Scientist: The target is the ribonuclease VapC, and the site is a mostly helical surface with adjoining loops. The binder is a nanobody, numbered sequentially along its chain rather than by an antibody scheme.

Target sequence: MLYLLDTNSYIYLLSGTYPSLASRVAASDAGSIGMSAIVFAELAIGSANGKLPPIDVIDDILAATPLIAFDEVAARAYARVPFRRARFDRLLAAHALSIGAVVVTNNEADFADVPGLKIENWTKA

Starting nanobody: QVQLQESGGGLVQAGGSLRLSCAASGSDIKDYIVTWYRQAPGKQREWVATMGRSGSLQYASSVEGRFTLSRDNAKNTVYLQMNSLKPEDTAVYYCNLLRRLTFYWGQGTQVTVSS

Structure prediction before any mutation:
Amino acid sequence: MLYLLDTNSYIYLLSGTYPSLASRVAASDAGSIGMSAIVFAELAIGSANGKLPPIDVIDDILAATPLIAFDEVAARAYARVPFRRARFDRLLAAHALSIGAVVVTNNEADFADVPGLKIENWTKA
Amino acid sequence: QVQLQESGGGLVQAGGSLRLSCAASGSDIKDYIVTWYRQAPGKQREWVATMGRSGSLQYASSVEGRFTLSRDNAKNTVYLQMNSLKPEDTAVYYCNLLRRLTFYWGQGTQVTVSS
């Protein structure tokens, strides 16, 4: 089972906001959590603007979570995601569909309109 | 088992200084990314400063130039020197250790800056 955490899930994990999220990450099999290149880009923008996480933290996460390229299969899957104006969550949804991954999010409503997408919320006990 | 203890908080007047300590036991603090966070009442936890495993230093823009990180490996402790303190620096300060999605948190130390 492959999991892609959304950007906010990484922020909550790093800030300790939800203990249940930390517990599920700790319980996950090695290599079962990947980082979408889309999420990396969004985190990197925050880092460049002096916000959490600093780039050193992102780099350390990548030592444990493989960076998953957004490739042609993901790009083609994007056409099947219901359109909303220029949002990172639309690209993440396409990426997850393209590799059969589950999106981990605390805002299921943002993804509920995407046919065939598996969603889990690890902020819940 | 890794444990953290923050200390050094207290009451100080604006313009003053404090030095916070994050002491680790159960593992070598140099093997972790060490991050200070702070949380004021009713606000989200805010990043303050990070020391990478290589000793690289990064600071939030709100504290850069006023706060300085250092490490004493013999005492297994990271320090946050806070100078030119402002009332908006009032918060509970937390130390965090990170290695490859493994997190350890301290219980926090209160810093109060009076105007």
């Amino acid at each position: 089972m492959l999991y892609l955490l959304d950007t906010n899930s990484y922020i909550y994990l790093l800030s300790g906001t939800y203990p249940s999220l930390a517990s599920r990450v700790a319980a996950s099999d090695a290599g079962s959590i990947g980082m979408s290149a889309i999420v990396f880009a969004e985190l990197a923008i925050g880092s460049a603007n002096g916000k959490l996480p600093p780039i050193d933290v992102i780099d350390d996460i990548l030592a444990a979570t493989p960076l998953i390229a957004f490739d042609e299969v993901a790009a083609r899957a994007y056409a099947r995601v219901p359109f909303r104006r220029a949002r990172f969550d639309r690209l993440l949804a396409a990426h997850a569909l393209s590799i059969g991954a589950v999106v981990v999010t605390n805002n299921e409503a943002d993804f509920a309109d995407v046919p065939g997408l598996k969603i889990e919320n690890w902020t819940k006990a | 088992q890794v444990q953290l203890q923050e200390s050094g908080g207290g009451l100080v007047q604006a313009g003053g200084s404090l030095r916070l300590s994050c002491a680790a036991s159960g593992s070598d603090i140099k093997d972790y990314i060490v991050t200070w966070y702070r949380q004021a009442p009713g606000k989200q936890r805010e990043w303050v400063a990070t020391m990478g495993r290589s000793g690289s230093l990064q600071y939030a823009s709100s504290v850069e130039g006023r706060f300085t990180l250092s490490r004493d490996n013999a005492k297994n402790t990271v320090y946050l020197q806070m100078n030119s303190l402002k009332p908006e620096d009032t918060a509970v300060y937390y130390c965090n250790l990170l290695r490859r999605l493994t997190f350890y948190w301290g219980q926090g130390t209160q810093v109060t800056v009076s105007s």

How do they fit together?

Colleague: Every structure and binding effect here is a computed prediction, not a measurement. The nanobody's framework meets the target around Leu14 to Gly16 and Lys51 to Pro54. Its CDR2 loop lies by target Pro54 and Asp56, while CDR1 and CDR3 converge on target Asp60 and nearby hydrophobic residues. This starting design is the current lead until another scores above it.

Scientist: What does S56M+L98Q+R100N do?

Colleague: Computed binding stays about level, so the current lead stands. Binder Met56 loses serine's hydrogen bond to target Asp56, while Gln98 gains one to the backbone of target Val57. Binder Asn100 gives up packing against target Ala63 and Ala64 but keeps its backbone hydrogen bond to Asp60. The gains and losses may cancel.

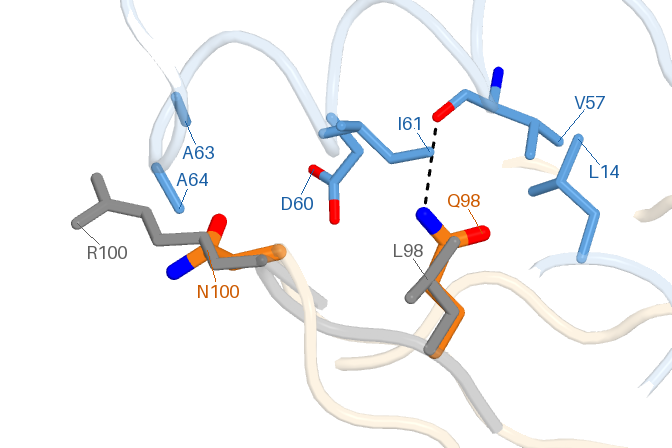
R100N and L98Q near target Val57, Asp60, Ala63 and Ala64, with old side chains gray, new ones orange and target residues blue. In every panel, a dashed line is a polar contact in that particular model; some don't hold up in repeat predictions, and the text doesn't count them.

Scientist: And T50V+Q58E?

Colleague: That design scores below the current lead. Binder Val50 rests against target Pro54 as threonine did. Glu58, however, loses glutamine's contact with that proline and puts a negative charge near target Asp56. Repulsion is the likely cost, though neither substitution is tested alone.

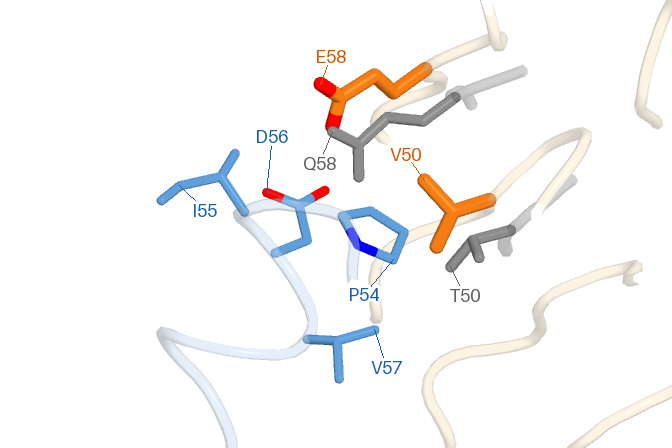
Q58E and T50V beside target Pro54 and Asp56.

Scientist: How does I33V+L101D fare?

Colleague: Computed binding goes down sharply, and no reliable complex emerges. In the current lead, binder Ile33 touches target Val57 and Asp60, and binder Leu101 nestles among target Val25, Ile61 and Thr65. Burying aspartate's charge in that largely nonpolar patch is probably costly, and shortening the isoleucine may add to it.

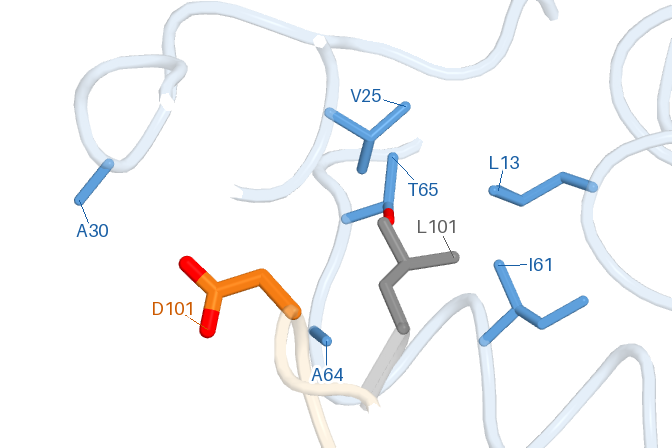
L101D among target Val25, Ile61 and Thr65.

Scientist: What about G52R+R100I+F103L?

Colleague: It scores far below the current lead, with its placement uncertain. Binder Gly52 just grazes target Asp56, and arginine may not fit there despite its complementary charge. The other substitutions alter side chains that lay against target Ala63 and Ala64, and Leu13 and Leu14, so the cause stays open.

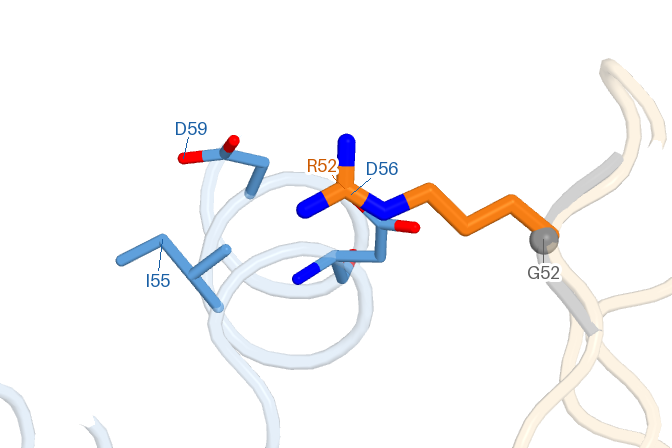
G52R laid onto the earlier design's pose, near target Ile55, Asp56 and Asp59.

Scientist: What happens with I33V+Q58L+F103L?

Colleague: Computed binding goes down a long way, leaving no trustworthy contacts to read. Valine removes a carbon from the binder side chain facing target Val57 and Asp60, which could loosen the fit. The residues meeting target Pro54, Leu13 and Leu14 change too.

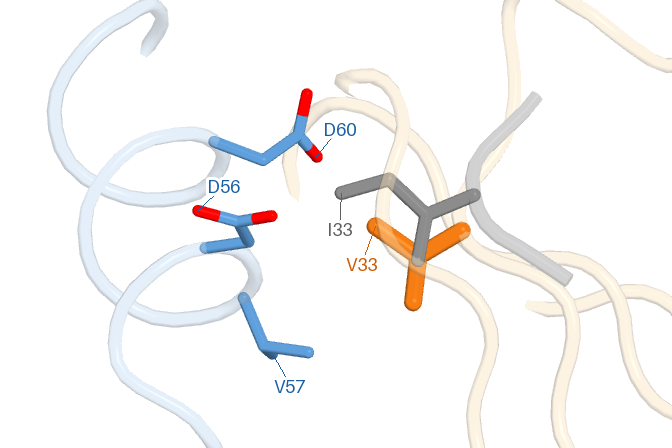
I33V beside target Asp56, Val57 and Asp60.

Scientist: And T50I+G52F?

Colleague: This one scores well below the current lead and has no dependable binding position. Both substitutions add bulk to CDR2, where small residues sat by target Pro54 and Asp56. Crowding would fit both replacements of binder Gly52, arginine and phenylalanine.

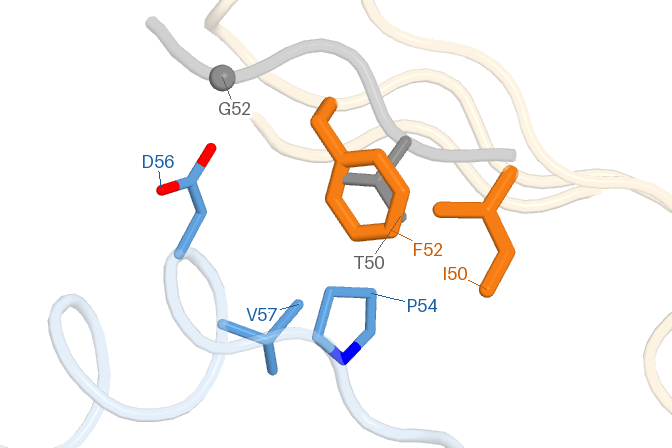
G52F and T50I near target Pro54, Asp56 and Val57.

Scientist: What comes of L98P+F103Y?

Colleague: Computed binding goes down steeply, and the arrangement is unresolved. Binder Leu98 only brushed the target, but proline removes a backbone hydrogen-bond donor and may distort the base of CDR3. Binder Tyr103 also adds a hydroxyl to a ring that faced target Leu13 and Leu14.

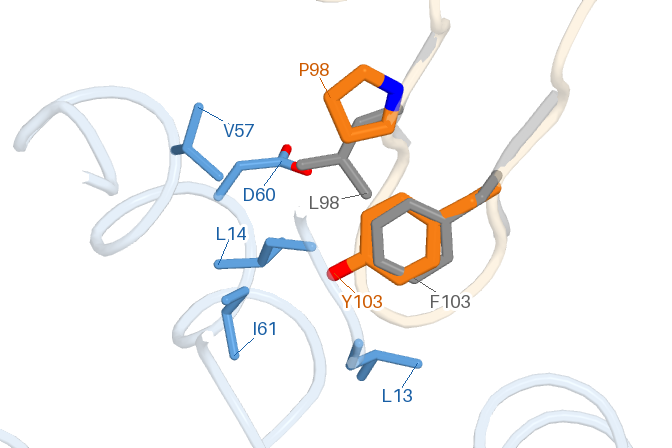
F103Y and L98P with target Leu13, Leu14, Val57 and Asp60.

Scientist: How about I33V+S56D+F103M?

Colleague: It scores far below the current lead, without a credible docking. The binder serine that hydrogen-bonded to target Asp56 becomes an aspartate itself, inviting repulsion. I33V again accompanies a large drop, which makes it a suspect, though it is never isolated.

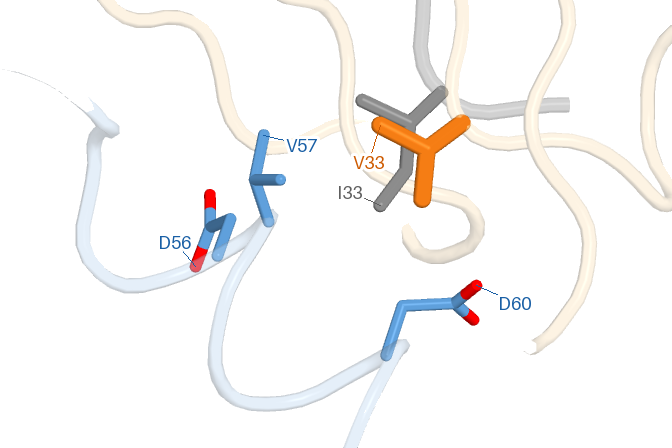
I33V with target Asp56, Val57 and Asp60.

Scientist: Where does S56R+L101K+F103L land?

Colleague: It scores below the current lead. Binder Arg56 replaces a hydrogen bond to target Asp56 with a salt bridge. Binder Lys101 hydrogen-bonds to target Val25 and Ser28 but leaves Ile61 and Thr65, and binder Leu103 keeps target Leu13 while losing Leu14. The new polar bonds apparently don't repay the lost packing.

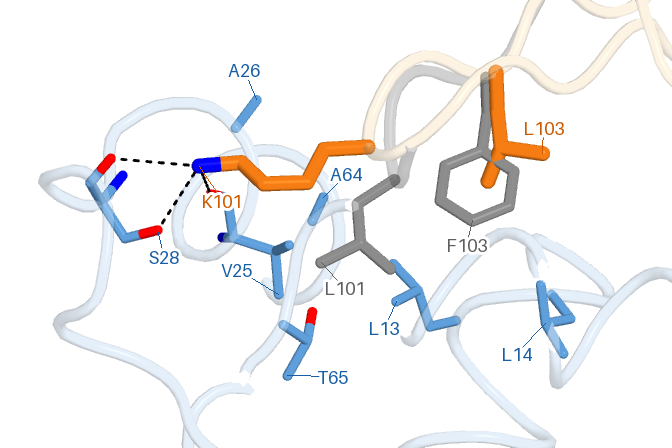
L101K and F103L near target Leu13, Leu14, Val25 and Ser28.

Scientist: And S56T+L98P+F103L?

Colleague: Computed binding goes down heavily, and the new contacts can't be trusted. Threonine retains a hydroxyl like the one that bonded to target Asp56, and leucine at binder position 103 is still hydrophobic. Proline at 98 is the most drastic change, so a distorted CDR3 is again plausible.

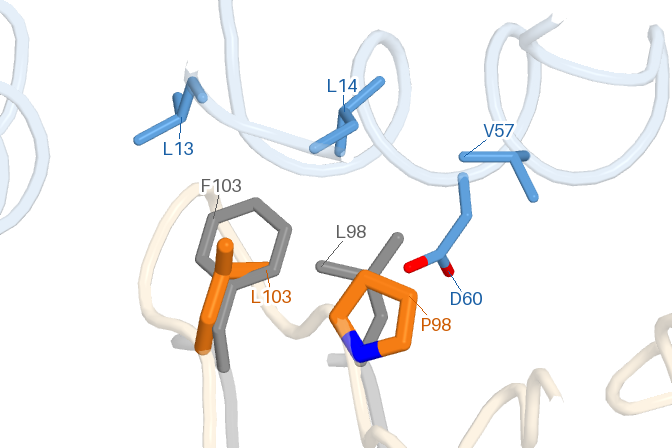
F103L and L98P beside target Leu13, Leu14, Val57 and Asp60.

Scientist: What does Q58N+R100P+F103Y give?

Colleague: A design that scores far below the current lead, with no settled orientation. Binder Arg100 hydrogen-bonded to target Asp60 through its backbone, and proline lacks the amide hydrogen to do so. That may explain it, although the side chains facing target Pro54, Leu13 and Leu14 also change.

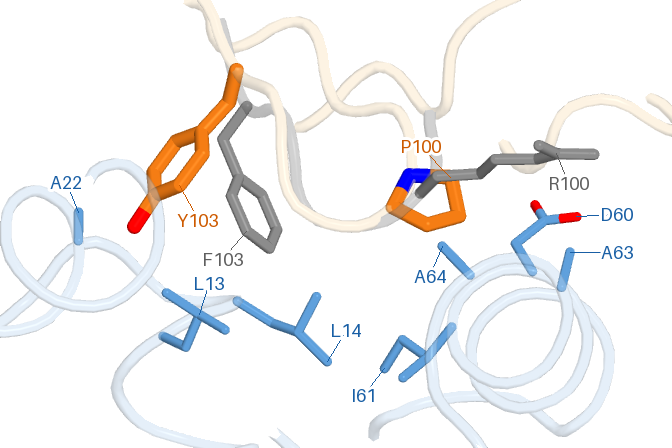
R100P and F103Y near target Leu13, Leu14, Asp60 and Ala64.

Scientist: What about D28K+F103G?

Colleague: Computed binding is essentially unchanged, so the starting design remains the current lead. Binder position 28 has no lasting contact either way. Gly103 gives up the ring's packing against target Leu13 and Leu14, while binder Leu98 settles against that Leu14, perhaps compensating. The ring appears dispensable, so losing its contacts hardly explains the earlier drops by itself.

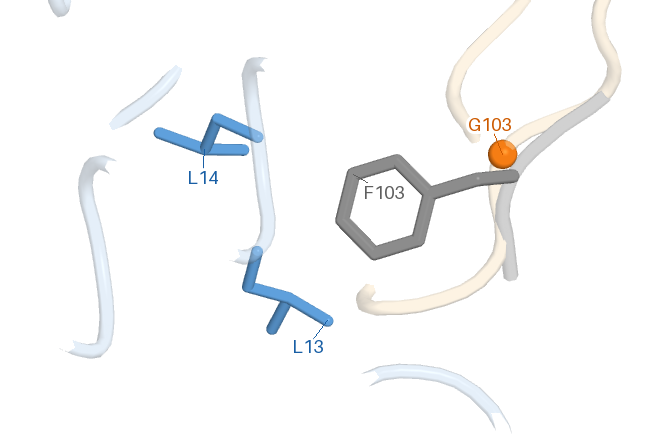
F103G beside target Leu13 and Leu14.

Scientist: How does I33R+L101I do?

Colleague: It scores far below the current lead, and the complex is poorly defined. Arginine at binder position 33 could in principle pair with target Asp60, but may be too long and polar beside Val57. Isoleucine at 101 branches closer to the backbone than leucine, possibly spoiling the fit against target Val25 and Ile61.

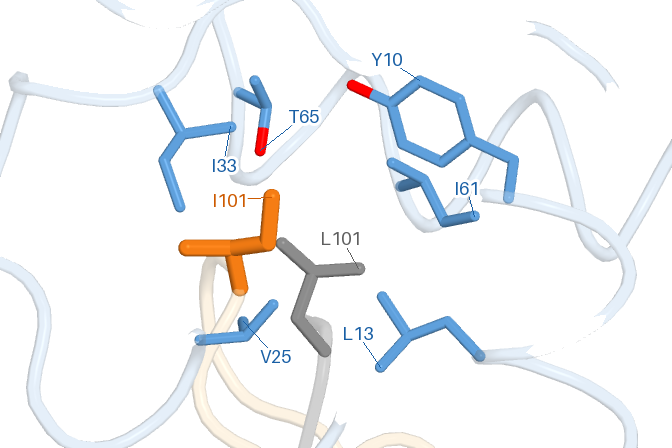
L101I among target Leu13, Val25, Ile61 and Thr65.

Scientist: And S56R+L98F?

Colleague: Computed binding goes up, and this design becomes the current lead. Where leucine made only glancing contact, binder Phe98 packs against target Leu14, Val57, Asp60 and Ile61, apparently filling spare room. Binder Arg56 trades serine's hydrogen bond for a salt bridge to target Asp56, while binder Leu101 loses target Thr65. Either substitution could supply the gain.

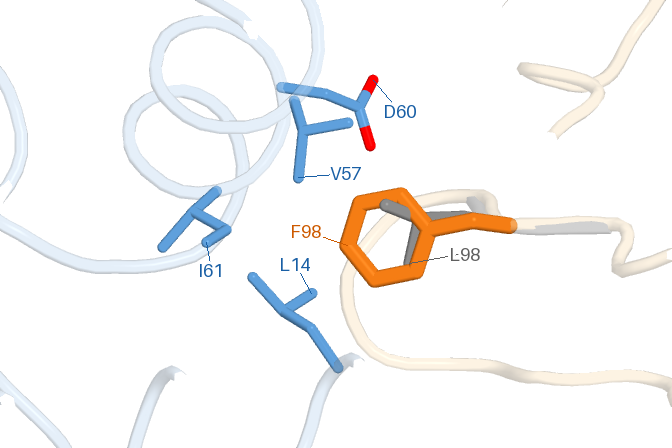
L98F among target Leu14, Val57, Asp60 and Ile61.

Scientist: From there, what does Y59F+F98L+R99F do?

Colleague: It scores about even with the current lead and isn't kept. Binder Leu98 retains only target Val57, binder Phe99 loses arginine's salt bridge to target Asp60, and binder Phe59 loses a faint touch on target Gly50. Packing shifts at binder Arg100 and Leu101, but the contacts don't really explain why the losses cost so little.

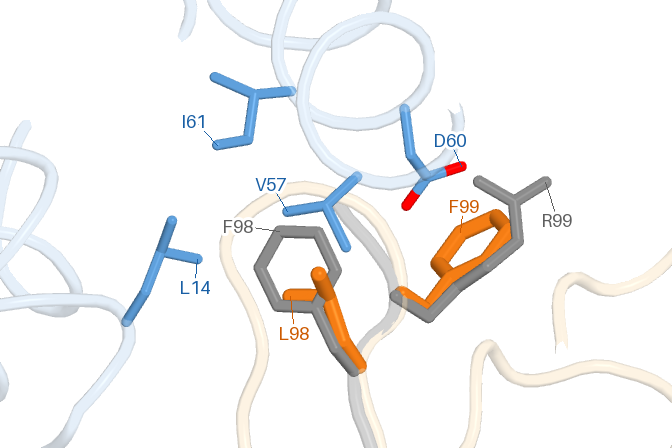
F98L and R99F with target Leu14, Val57, Asp60 and Ile61.

Scientist: What about R56T+R100V+F103W?

Colleague: Computed binding goes down sharply, with no convincing placement. Threonine can't keep the salt bridge to target Asp56, valine has less reach toward target Ala63 and Ala64, and tryptophan may crowd target Leu13 and Leu14. Their effects can't be separated.

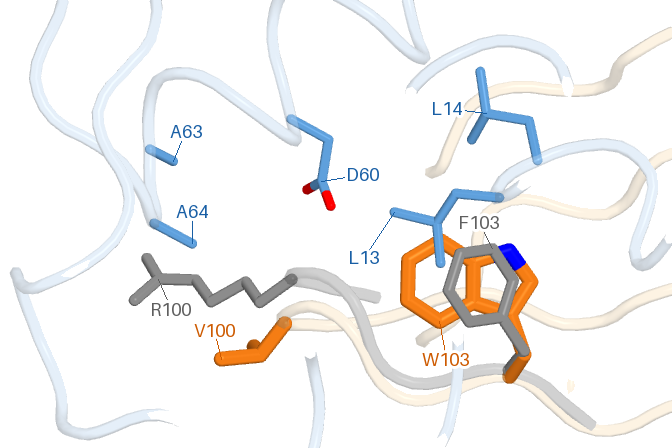
F103W and R100V laid onto the earlier design's pose, near target Leu13, Leu14, Ala63 and Ala64.

Scientist: And D28K+Q58Y+T102I?

Colleague: That scores above the current lead, so all three substitutions carry forward. Binder Gln58 touched target Pro54 and bonded to the backbone of Asp56. Tyrosine packs against both and hydrogen-bonds to that aspartate, and a ring tipped with a hydroxyl plausibly suits a proline beside an acid. Binder positions 28 and 102 make no persistent contact before or after, but could contribute indirectly.

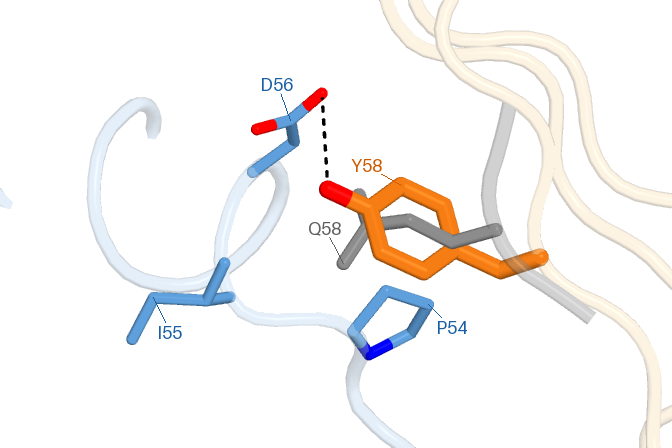
Q58Y beside target Pro54, Ile55 and Asp56.

Scientist: How does I29V+R53M fare?

Colleague: Computed binding holds steady, and the current lead stays. Binder position 29 has no stable contact with either side chain. Binder Arg53, salt-bridged to target Asp60 at the start, only skims it in the current lead, as does methionine, so there seems little to lose.

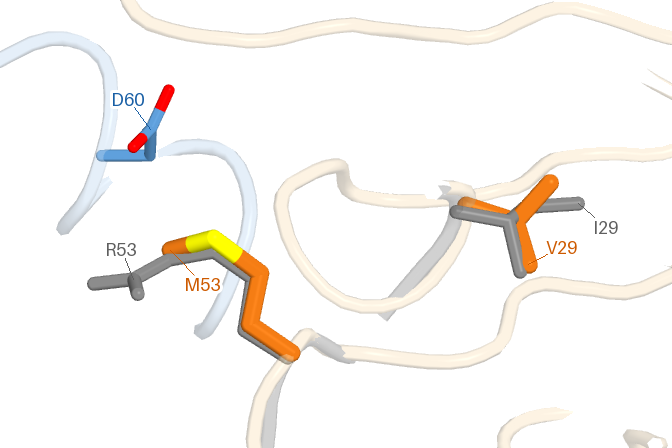
R53M and I29V with target Asp60.

Scientist: What happens with R53M+R100L+F103G?

Colleague: Computed binding goes up, making this the current lead. Binder Leu100 keeps arginine's backbone bond to target Asp60 and its packing against Ala63 and Ala64, where a nonpolar side chain may suit better. Binder Met53 stays marginal. With the ring at 103 gone, binder Leu101 gains target Leu13 and Ala64. Binder Ser54 also bonds to target Asp56, though binder Phe98 loses target Val57 and Asp60. The gain may come from this combined resettling.

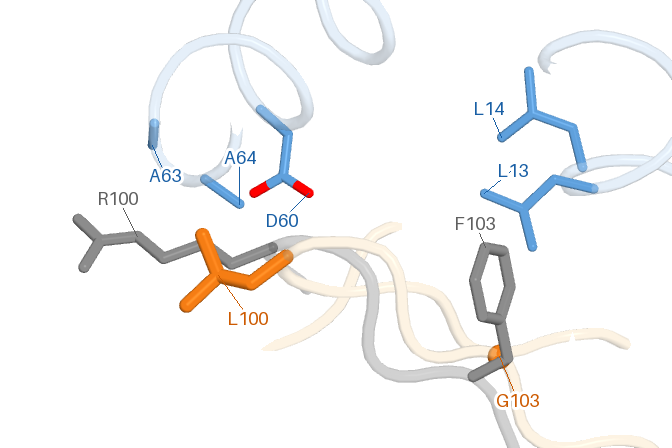
R100L and F103G near target Leu13, Leu14, Asp60, Ala63 and Ala64.

Scientist: Which design is best overall?

Colleague: That one, carrying D28K+R53M+S56R+Q58Y+L98F+R100L+T102I+F103G. Its computed binding is far above the starting design's, and its interface is predicted with confidence.

Final sequence: QVQLQESGGGLVQAGGSLRLSCAASGSKIKDYIVTWYRQAPGKQREWVATMGMSGRLYYASSVEGRFTLSRDNAKNTVYLQMNSLKPEDTAVYYCNLFRLLIGYWGQGTQVTVSS

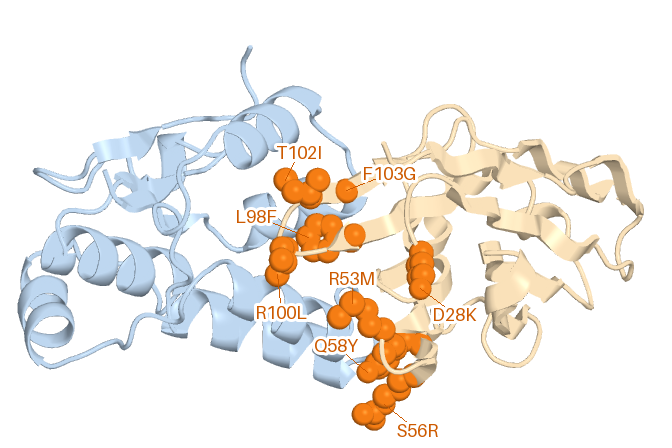
The whole final complex, with the target pale blue, the binder pale orange and side chains that differ from the start as orange spheres.

Scientist: So what does this target want from a binder?

Colleague: The predictions favor a hydrophobic CDR3. Binder Phe98 meets target Leu14 and Ile61, binder Leu100 covers target Ala63 and Ala64, and binder Ile102 now reaches target Ala26. Binder Leu101 sits among target Leu13, Val25, Ile61, Ala64 and Thr65. Every design replacing that leucine or binder Ile33 scores lower, though always alongside other substitutions. Glycine suffices at binder position 103.

They also favor hydrogen-bond donors for the target's aspartates. Binder Ser54 and Tyr58 serve Asp56, with the tyrosine also covering target Pro54, while binder Arg56 is no longer among the main contacts. Target Asp60 takes a backbone bond from binder position 100 and a salt bridge from Arg99, which may be replaceable. Framework residues Tyr37, Arg45, Trp47 and Trp105 complete the surface but are never varied.

On the evidence of combined substitutions, the predictions argue against acidic side chains at binder positions 56 and 58, charge at 101, bulk at 52, and proline at 98 or 100.